Minibinder substitutions against a PadR-domain protein

The target is the transcription regulator PadR N-terminal domain-containing protein.

Target sequence: MLNKQEILRGLTDTLILGRLYSKDSYGYEINKQIHQKSSSLFQLTEATLYTAFRRLEAAGLLTSYWGDGDTGARRRYYSITKTGKKLYRENVNDWEGFSAAISGLLEL

Starting binder sequence: SESEASEEDRRMMAELRRMFEEVSGSLSEEAREALRGLLDMAQSFADDENEEARQFARLLMPYIFRLLARALARAQ

A model of the two together, with the target as the first chain:
Amino acid sequence: MLNKQEILRGLTDTLILGRLYSKDSYGYEINKQIHQKSSSLFQLTEATLYTAFRRLEAAGLLTSYWGDGDTGARRRYYSITKTGKKLYRENVNDWEGFSAAISGLLEL
Amino acid sequence: SESEASEEDRRMMAELRRMFEEVSGSLSEEAREALRGLLDMAQSFADDENEEARQFARLLMPYIFRLLARALARAQ
């Protein structure tokens, strides 16, 4: 059984990778989109967010570079790697399989 | 506020458990165990001192609600 910290880490990683799947982005924008797409139910702290960026980059799931943000301010951009996309797809597939199994058990 | 949000979480968890109790007699043992596990997980996260853990519980609650509502509808 996964402990709570492992579940939260997996969720955090998947949410971040999902925002980067099709487009590079930076921390503020990533967290803003997570908040918006979760219907305002979820927002990461800056500490959690940047800790996750370091972890994901060290694992080869992201790379980063400096660029200009939407407001013209210099921003640290993140780019998902091929390995990062693979992990994202696996996590989404795992959730879909779990949800289908639950629905099957309930005969829904 | 945090106090109001925590109270809302407690009310939602109570409603989910009431729905579970109502439908549990019509469920297989395996389905009952699975739903109980989801409810216990949501409760554990809702009671956590970490705000992000409590937010995860709030993402789980609507999902569990929909499962229970559908199960109740099917039982009728």

All structures and binding changes described here are computed predictions, not measurements.

1. Would a design with L38F and L59M be preferred over the parent, meaning the best design so far, here the starting binder? Prediction: No, the parent binds better. Binder position 38 still rests against target Phe98, and position 59 against target Leu41 and Phe42. With the partners unchanged, the contacts do not explain the loss.

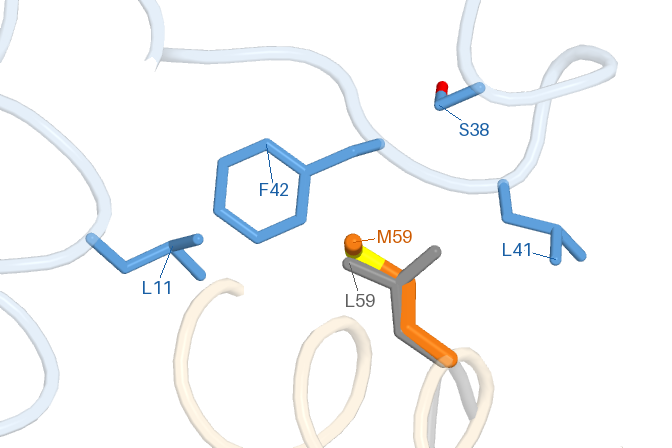
L59M near target Leu41 and Phe42, with the old side chain gray, the new one orange and target residues blue. Dashes in these pictures mark polar contacts in a single prediction; a bond that most other predictions lack is treated as absent in the text.

2. Does the binder lose or gain affinity with F45A and F56Y? Prediction: It loses a great deal. In the parent, both phenylalanines cover Ile7 and Leu8 on a target helix. The new design cannot be placed reliably on the target, perhaps because removing one ring and adding a hydroxyl to the other weakens this nonpolar patch.

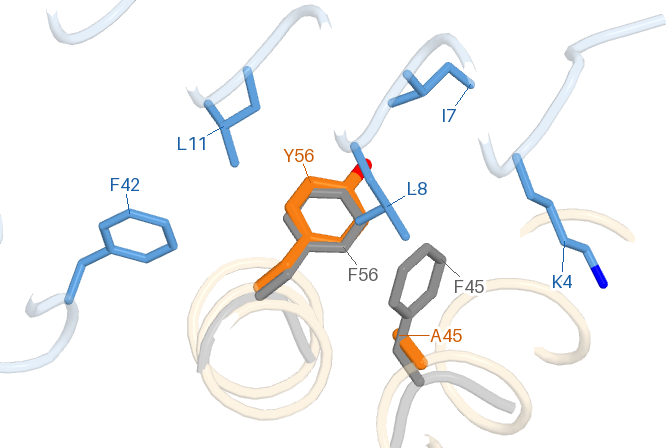
F45A and F56Y near target Ile7, Leu8 and Leu11.

3. Should a design with E30K, L38P and R58E bind worse than the parent? Prediction: Yes, far worse. The parent's Glu30 meets target Leu105, its Leu38 meets target Phe98, and its Arg58 grazes target Leu41. No dependable complex emerges after the substitutions. Proline may disrupt the binder's second helix, though the two charge reversals could also contribute.

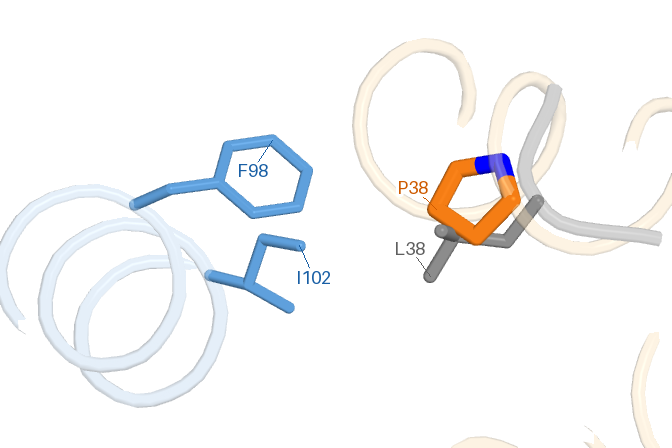
L38P beside target Phe98 and Ile102.

4. Which way does affinity move with L67F, R70Y and A71N? Prediction: Sharply downward. On the parent's third helix, Leu67 fits against target Ile102 and Leu106, while binder Arg70 and, faintly, Ala71 touch target Leu108. The new binding arrangement is uncertain, but two rings and a polar amide may fit this aliphatic surface poorly.

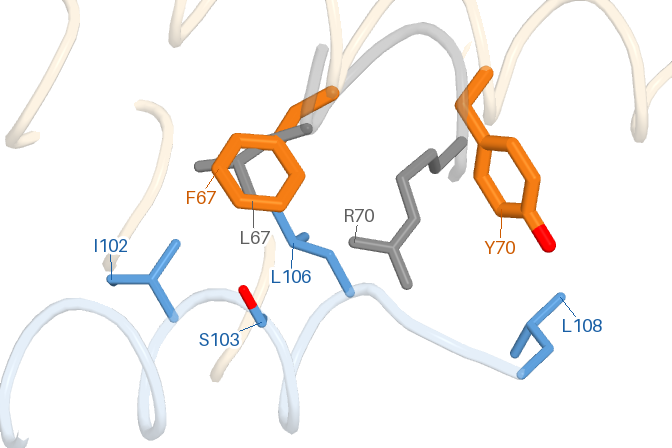
L67F and R70Y near target Ile102, Leu106 and Leu108.

5. Is binding increased, decreased or unchanged by E30D, A53K and Y63W? Prediction: Decreased. Binder Trp63 keeps target Trp95 and adds Phe98, and binder Lys53 gains a hydrogen bond to target Gln5. However, the shorter Asp30 scarcely reaches target Leu105, and binder Phe45 and Phe56 both lose their packing against target Leu8. The new contacts may come at the expense of better ones.

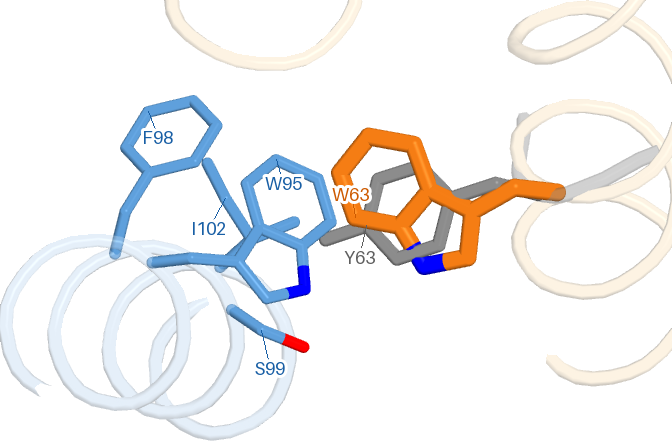
Y63W near target Trp95 and Phe98.

6. Would a design with S3P, E8Q and P62V be preferred over the parent? Prediction: Yes, it binds better, and it becomes the parent. Binder positions 3 and 8, in the first helix, make no lasting target contact before or after, and Val62 gains only a glancing touch on target Leu41. Contacts explain little here, though removing a proline may steady the third helix.

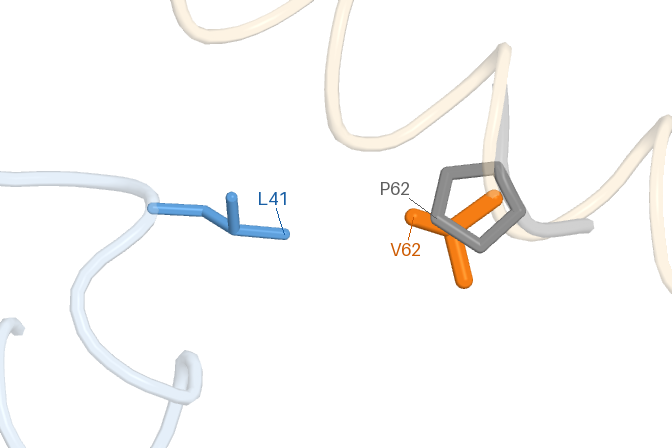
P62V beside target Leu41.

7. Is affinity lost or gained with F45Q, Y63L and R74M? Prediction: Much is lost. The parent's Phe45 covers target Lys4, Ile7 and Leu8, its Tyr63 meets target Trp95 and hydrogen-bonds to Ser99, and its Arg74 forms a salt bridge with target Glu107. Removing both rings and the charge leaves no trustworthy model of the complex, and no single cause can be isolated.

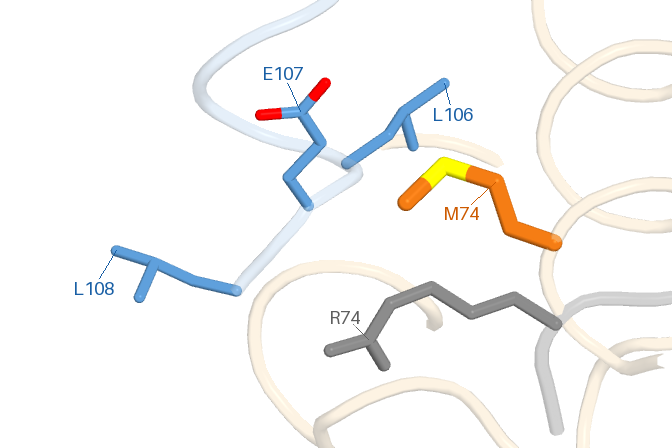
R74M near target Leu106, Glu107 and Leu108.

8. Should E52R, R58Y and L59T make binding worse than the parent's? Prediction: Yes, much worse. Binder Glu52 hydrogen-bonds to target Thr45 and Thr48, whereas arginine bonds to target Thr12 instead. Binder Tyr58 sits more closely on target Leu41 than arginine does, but Thr59 lets go of that residue, keeping only target Phe42. A small polar side chain probably covers this hydrophobic loop poorly.

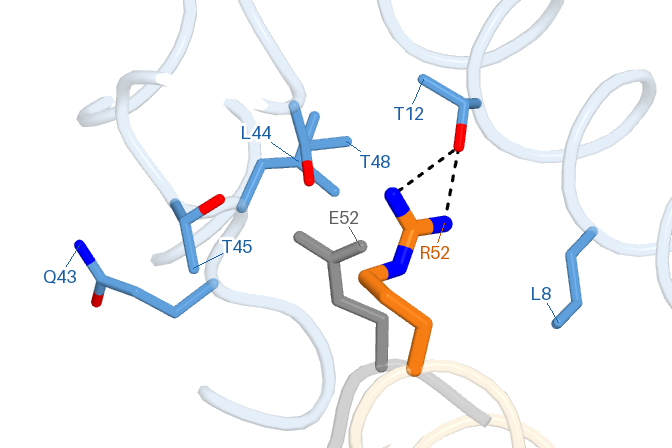
E52R near target Thr12, Thr45 and Thr48.

9. In which direction do A31Y, Q55Y and R70Y move affinity? Prediction: Steeply downward. The parent's Ala31 and Arg70 lie against target Leu105 and Leu108 respectively, and its Gln55 hydrogen-bonds to the backbone of target Gln43. The tyrosines' contacts cannot be assigned with confidence, so crowding by the larger rings is only a possibility.

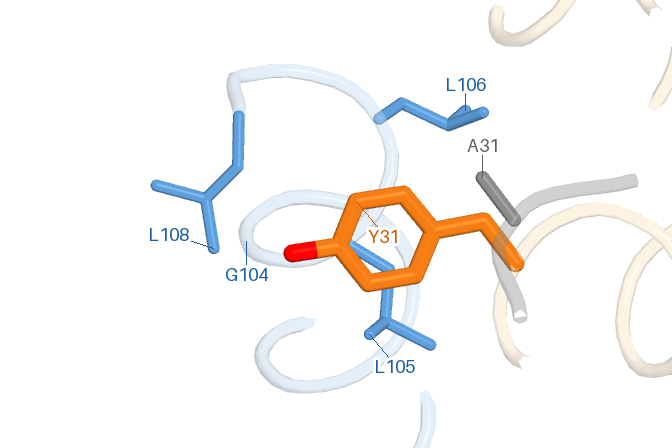
A31Y near target Leu105 and Leu106.

10. Do A5E, A31G and R70K leave binding increased, decreased or unchanged? Prediction: Essentially unchanged, so the parent stays. Binder position 5 remains off the interface, and Lys70 takes over arginine's contact with target Leu108. Binder Gly31 only brushes target Leu105 and Leu106, and binder Tyr63 loses its hydrogen bond to target Ser99. Neither that bond nor alanine's packing seems essential.

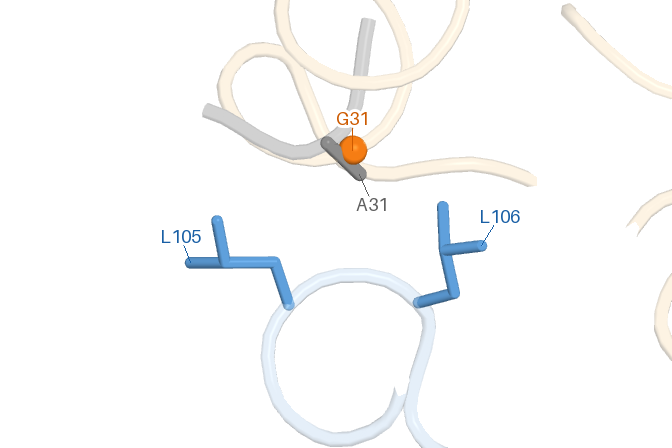
A31G beside target Leu105 and Leu106.

11. Would a design with F45W, E52V and Y63K engage the target better than the parent? Prediction: No, the parent binds far better. The modelled complex is too uncertain to read. Tryptophan may be too large for binder Phe45's place by target Ile7 and Leu8, valine cannot make glutamate's side-chain hydrogen bonds, and lysine replaces a ring beside target Trp95 with a charge.

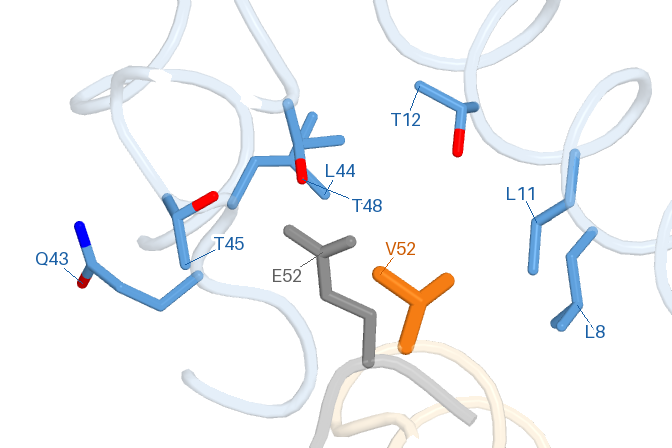
E52V near target Leu44, Thr45 and Thr48.

12. Does a design with F45V and D48R lose or gain affinity? Prediction: It loses heavily. The parent's Phe45 lies along target Lys4, while its loop residue Asp48 pairs with that lysine's charge. The new design has no well-defined placement. Valine offers less packing surface, and arginine would plausibly repel the lysine.

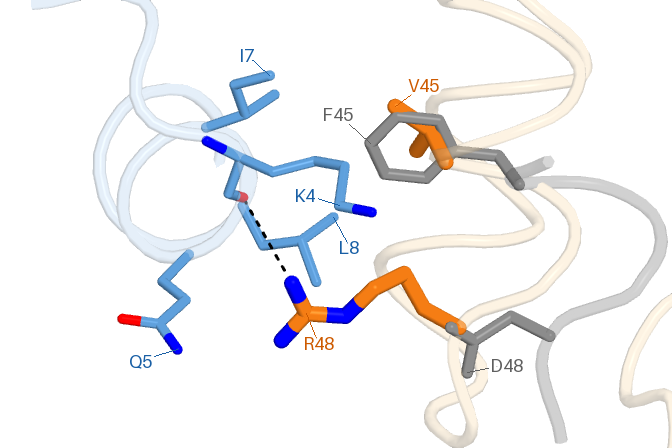
F45V and D48R near target Lys4, Ile7 and Leu8.

13. Should a design with F45I, E52L and L59Q bind worse than the parent? Prediction: Yes, by a wide margin. The binder gives up a ring against target Ile7 and Leu8, hydrogen-bonding groups at target Thr45 and Thr48, and a leucine against target Leu41 and Phe42. With no reliable structure for this complex, their separate effects are unknown.

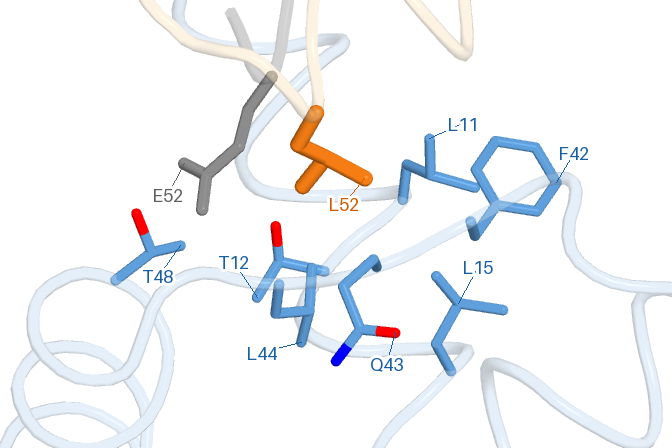
E52L near target Phe42, Leu44 and Thr48.

14. Where does affinity go with D48N, F56Y and R70Q? Prediction: Far downward. Binder Asn48 loses the salt bridge to target Lys4. Binder Tyr56 leaves target Ile7, reaching Phe42 and hydrogen-bonding to Thr12, while binder Gln70 keeps target Leu108. The added hydrogen bonds apparently cannot make up for the lost charge pair or altered packing.

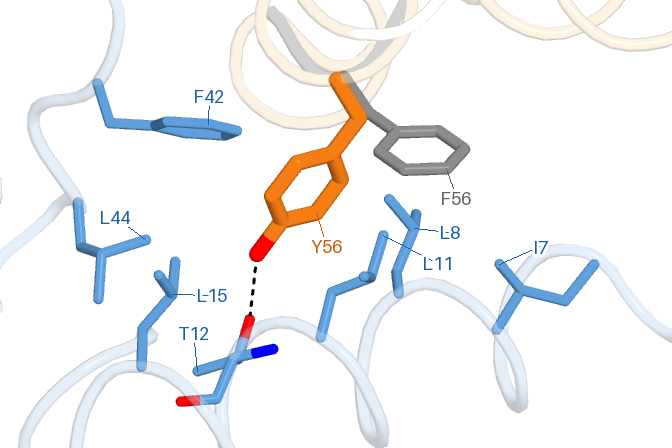
F56Y near target Ile7, Thr12 and Phe42.

15. Is binding increased, decreased or unchanged with L27R and L67P? Prediction: Greatly decreased. Both parent leucines, one in a loop and one in the third helix, press on target Leu106. Where the new design would sit is unclear. A charge beside this nonpolar patch and a proline within the helix are both plausible causes.

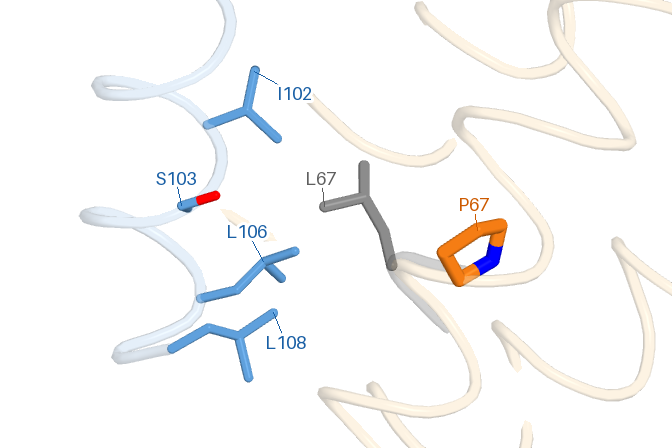
L67P, laid onto the parent's pose, near target Ile102 and Leu106.

16. Would E30M, Y63M and R74N give a design preferred over the parent? Prediction: No, the parent binds much better. Binder Met30 makes closer contact with target Leu105. Binder Met63 keeps target Trp95 but loses the bond to Ser99, and binder Asn74 keeps a hydrogen bond to the backbone of target Glu107 but loses the salt bridge and packing. The missing ring or the shorter reach at position 74 may matter.

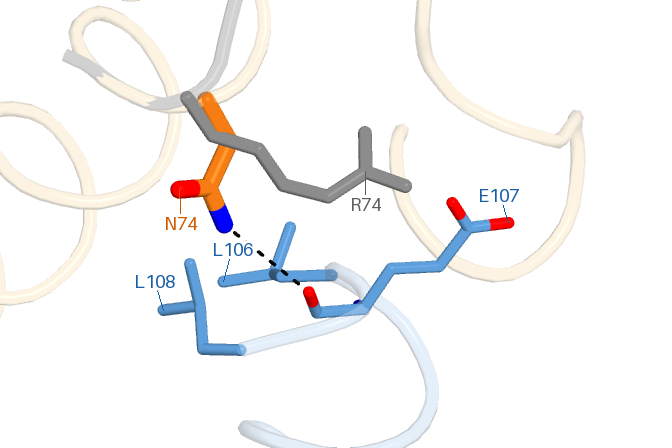
R74N near target Leu106, Glu107 and Leu108.

17. Does the binder lose or gain affinity with E52L and A71V? Prediction: It gains, and this design becomes the parent. Binder Leu52 trades glutamate's hydrogen bonds for packing against target Leu8 and Phe42. Binder Val71 settles against target Leu106 and Leu108, where alanine hardly reaches. Added nonpolar contact seems to outweigh binder Arg74's lost salt bridge to target Glu107. Design 13 also carries E52L, which points to F45I or L59Q as its likelier problem.

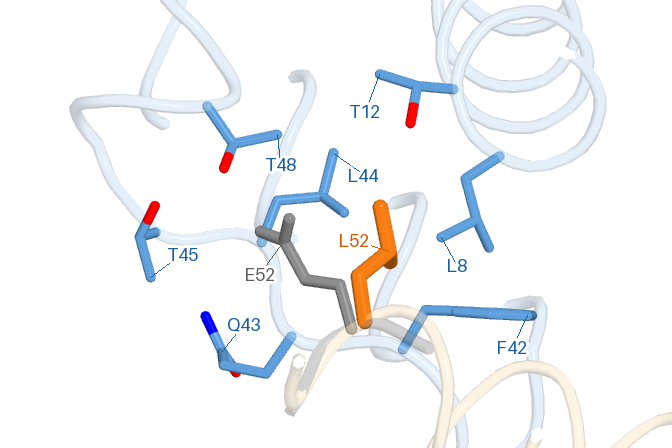
E52L near target Leu8, Phe42 and Thr45.

18. Should a design with A31G, E33A and R66E bind worse than the parent? Prediction: No, it should bind better, and it is kept. Binder Gly31 loosens contact with target Leu105, while positions 33 and 66 have no stable target partner before or after. Binder Arg74 regains its salt bridge to target Glu107, and binder Leu27 stops packing against target Leu106. Any benefit appears indirect and cannot be assigned to one substitution.

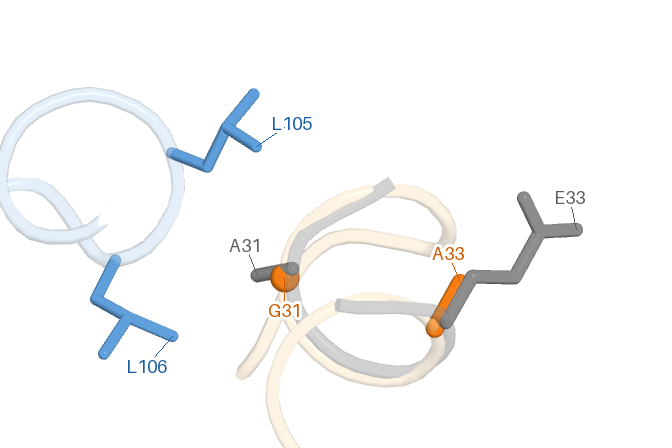
A31G and E33A with target Leu105 and Leu106.

Design 18 is the best overall and is predicted to bind far better than the start, with a confidently modelled interface. It carries S3P, E8Q, A31G, E33A, E52L, P62V, R66E and A71V.

Final sequence: SEPEASEQDRRMMAELRRMFEEVSGSLSEEGRAALRGLLDMAQSFADDENELARQFARLLMVYIFELLARVLARAQ

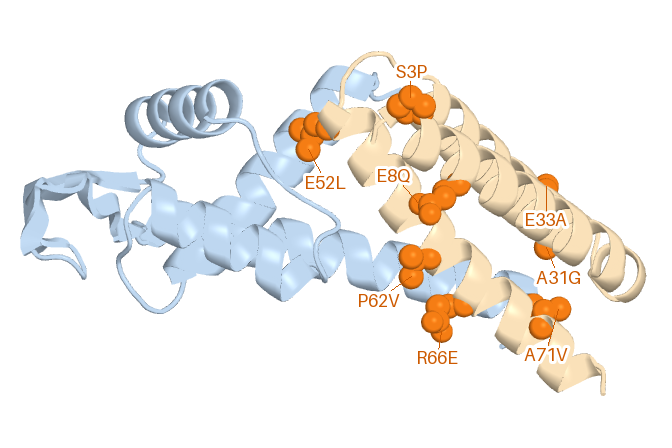
The final complex, with the target pale blue, the binder pale orange and side chains that differ from the start as orange spheres.

The predictions favor a broad hydrophobic face on the binder's second and third helices. Binder Phe45 and Phe56 cover the target helix around Ile7 and Leu8, and leucines at binder positions 52 and 59 meet the target loop at Phe42. Binder Leu35, Leu38, Tyr63, Leu67 and Val71 cover the target stretch from Trp95 to Leu108. The favored polar contacts pair binder Ser44 and Asp48 with target Lys4, binder Gln55 with the backbone of target Gln43, and binder Arg74 with target Glu107 and the neighboring backbone. Binder position 31 accepts alanine or glycine.

Because substitutions always come in groups here, advice on any one position is an inference. The predictions favor keeping both phenylalanines, Tyr63 and the negative charge at 48. They favor avoiding prolines within the contacting helices, polar residues at 59, and bulky rings at 31, 67 and 70.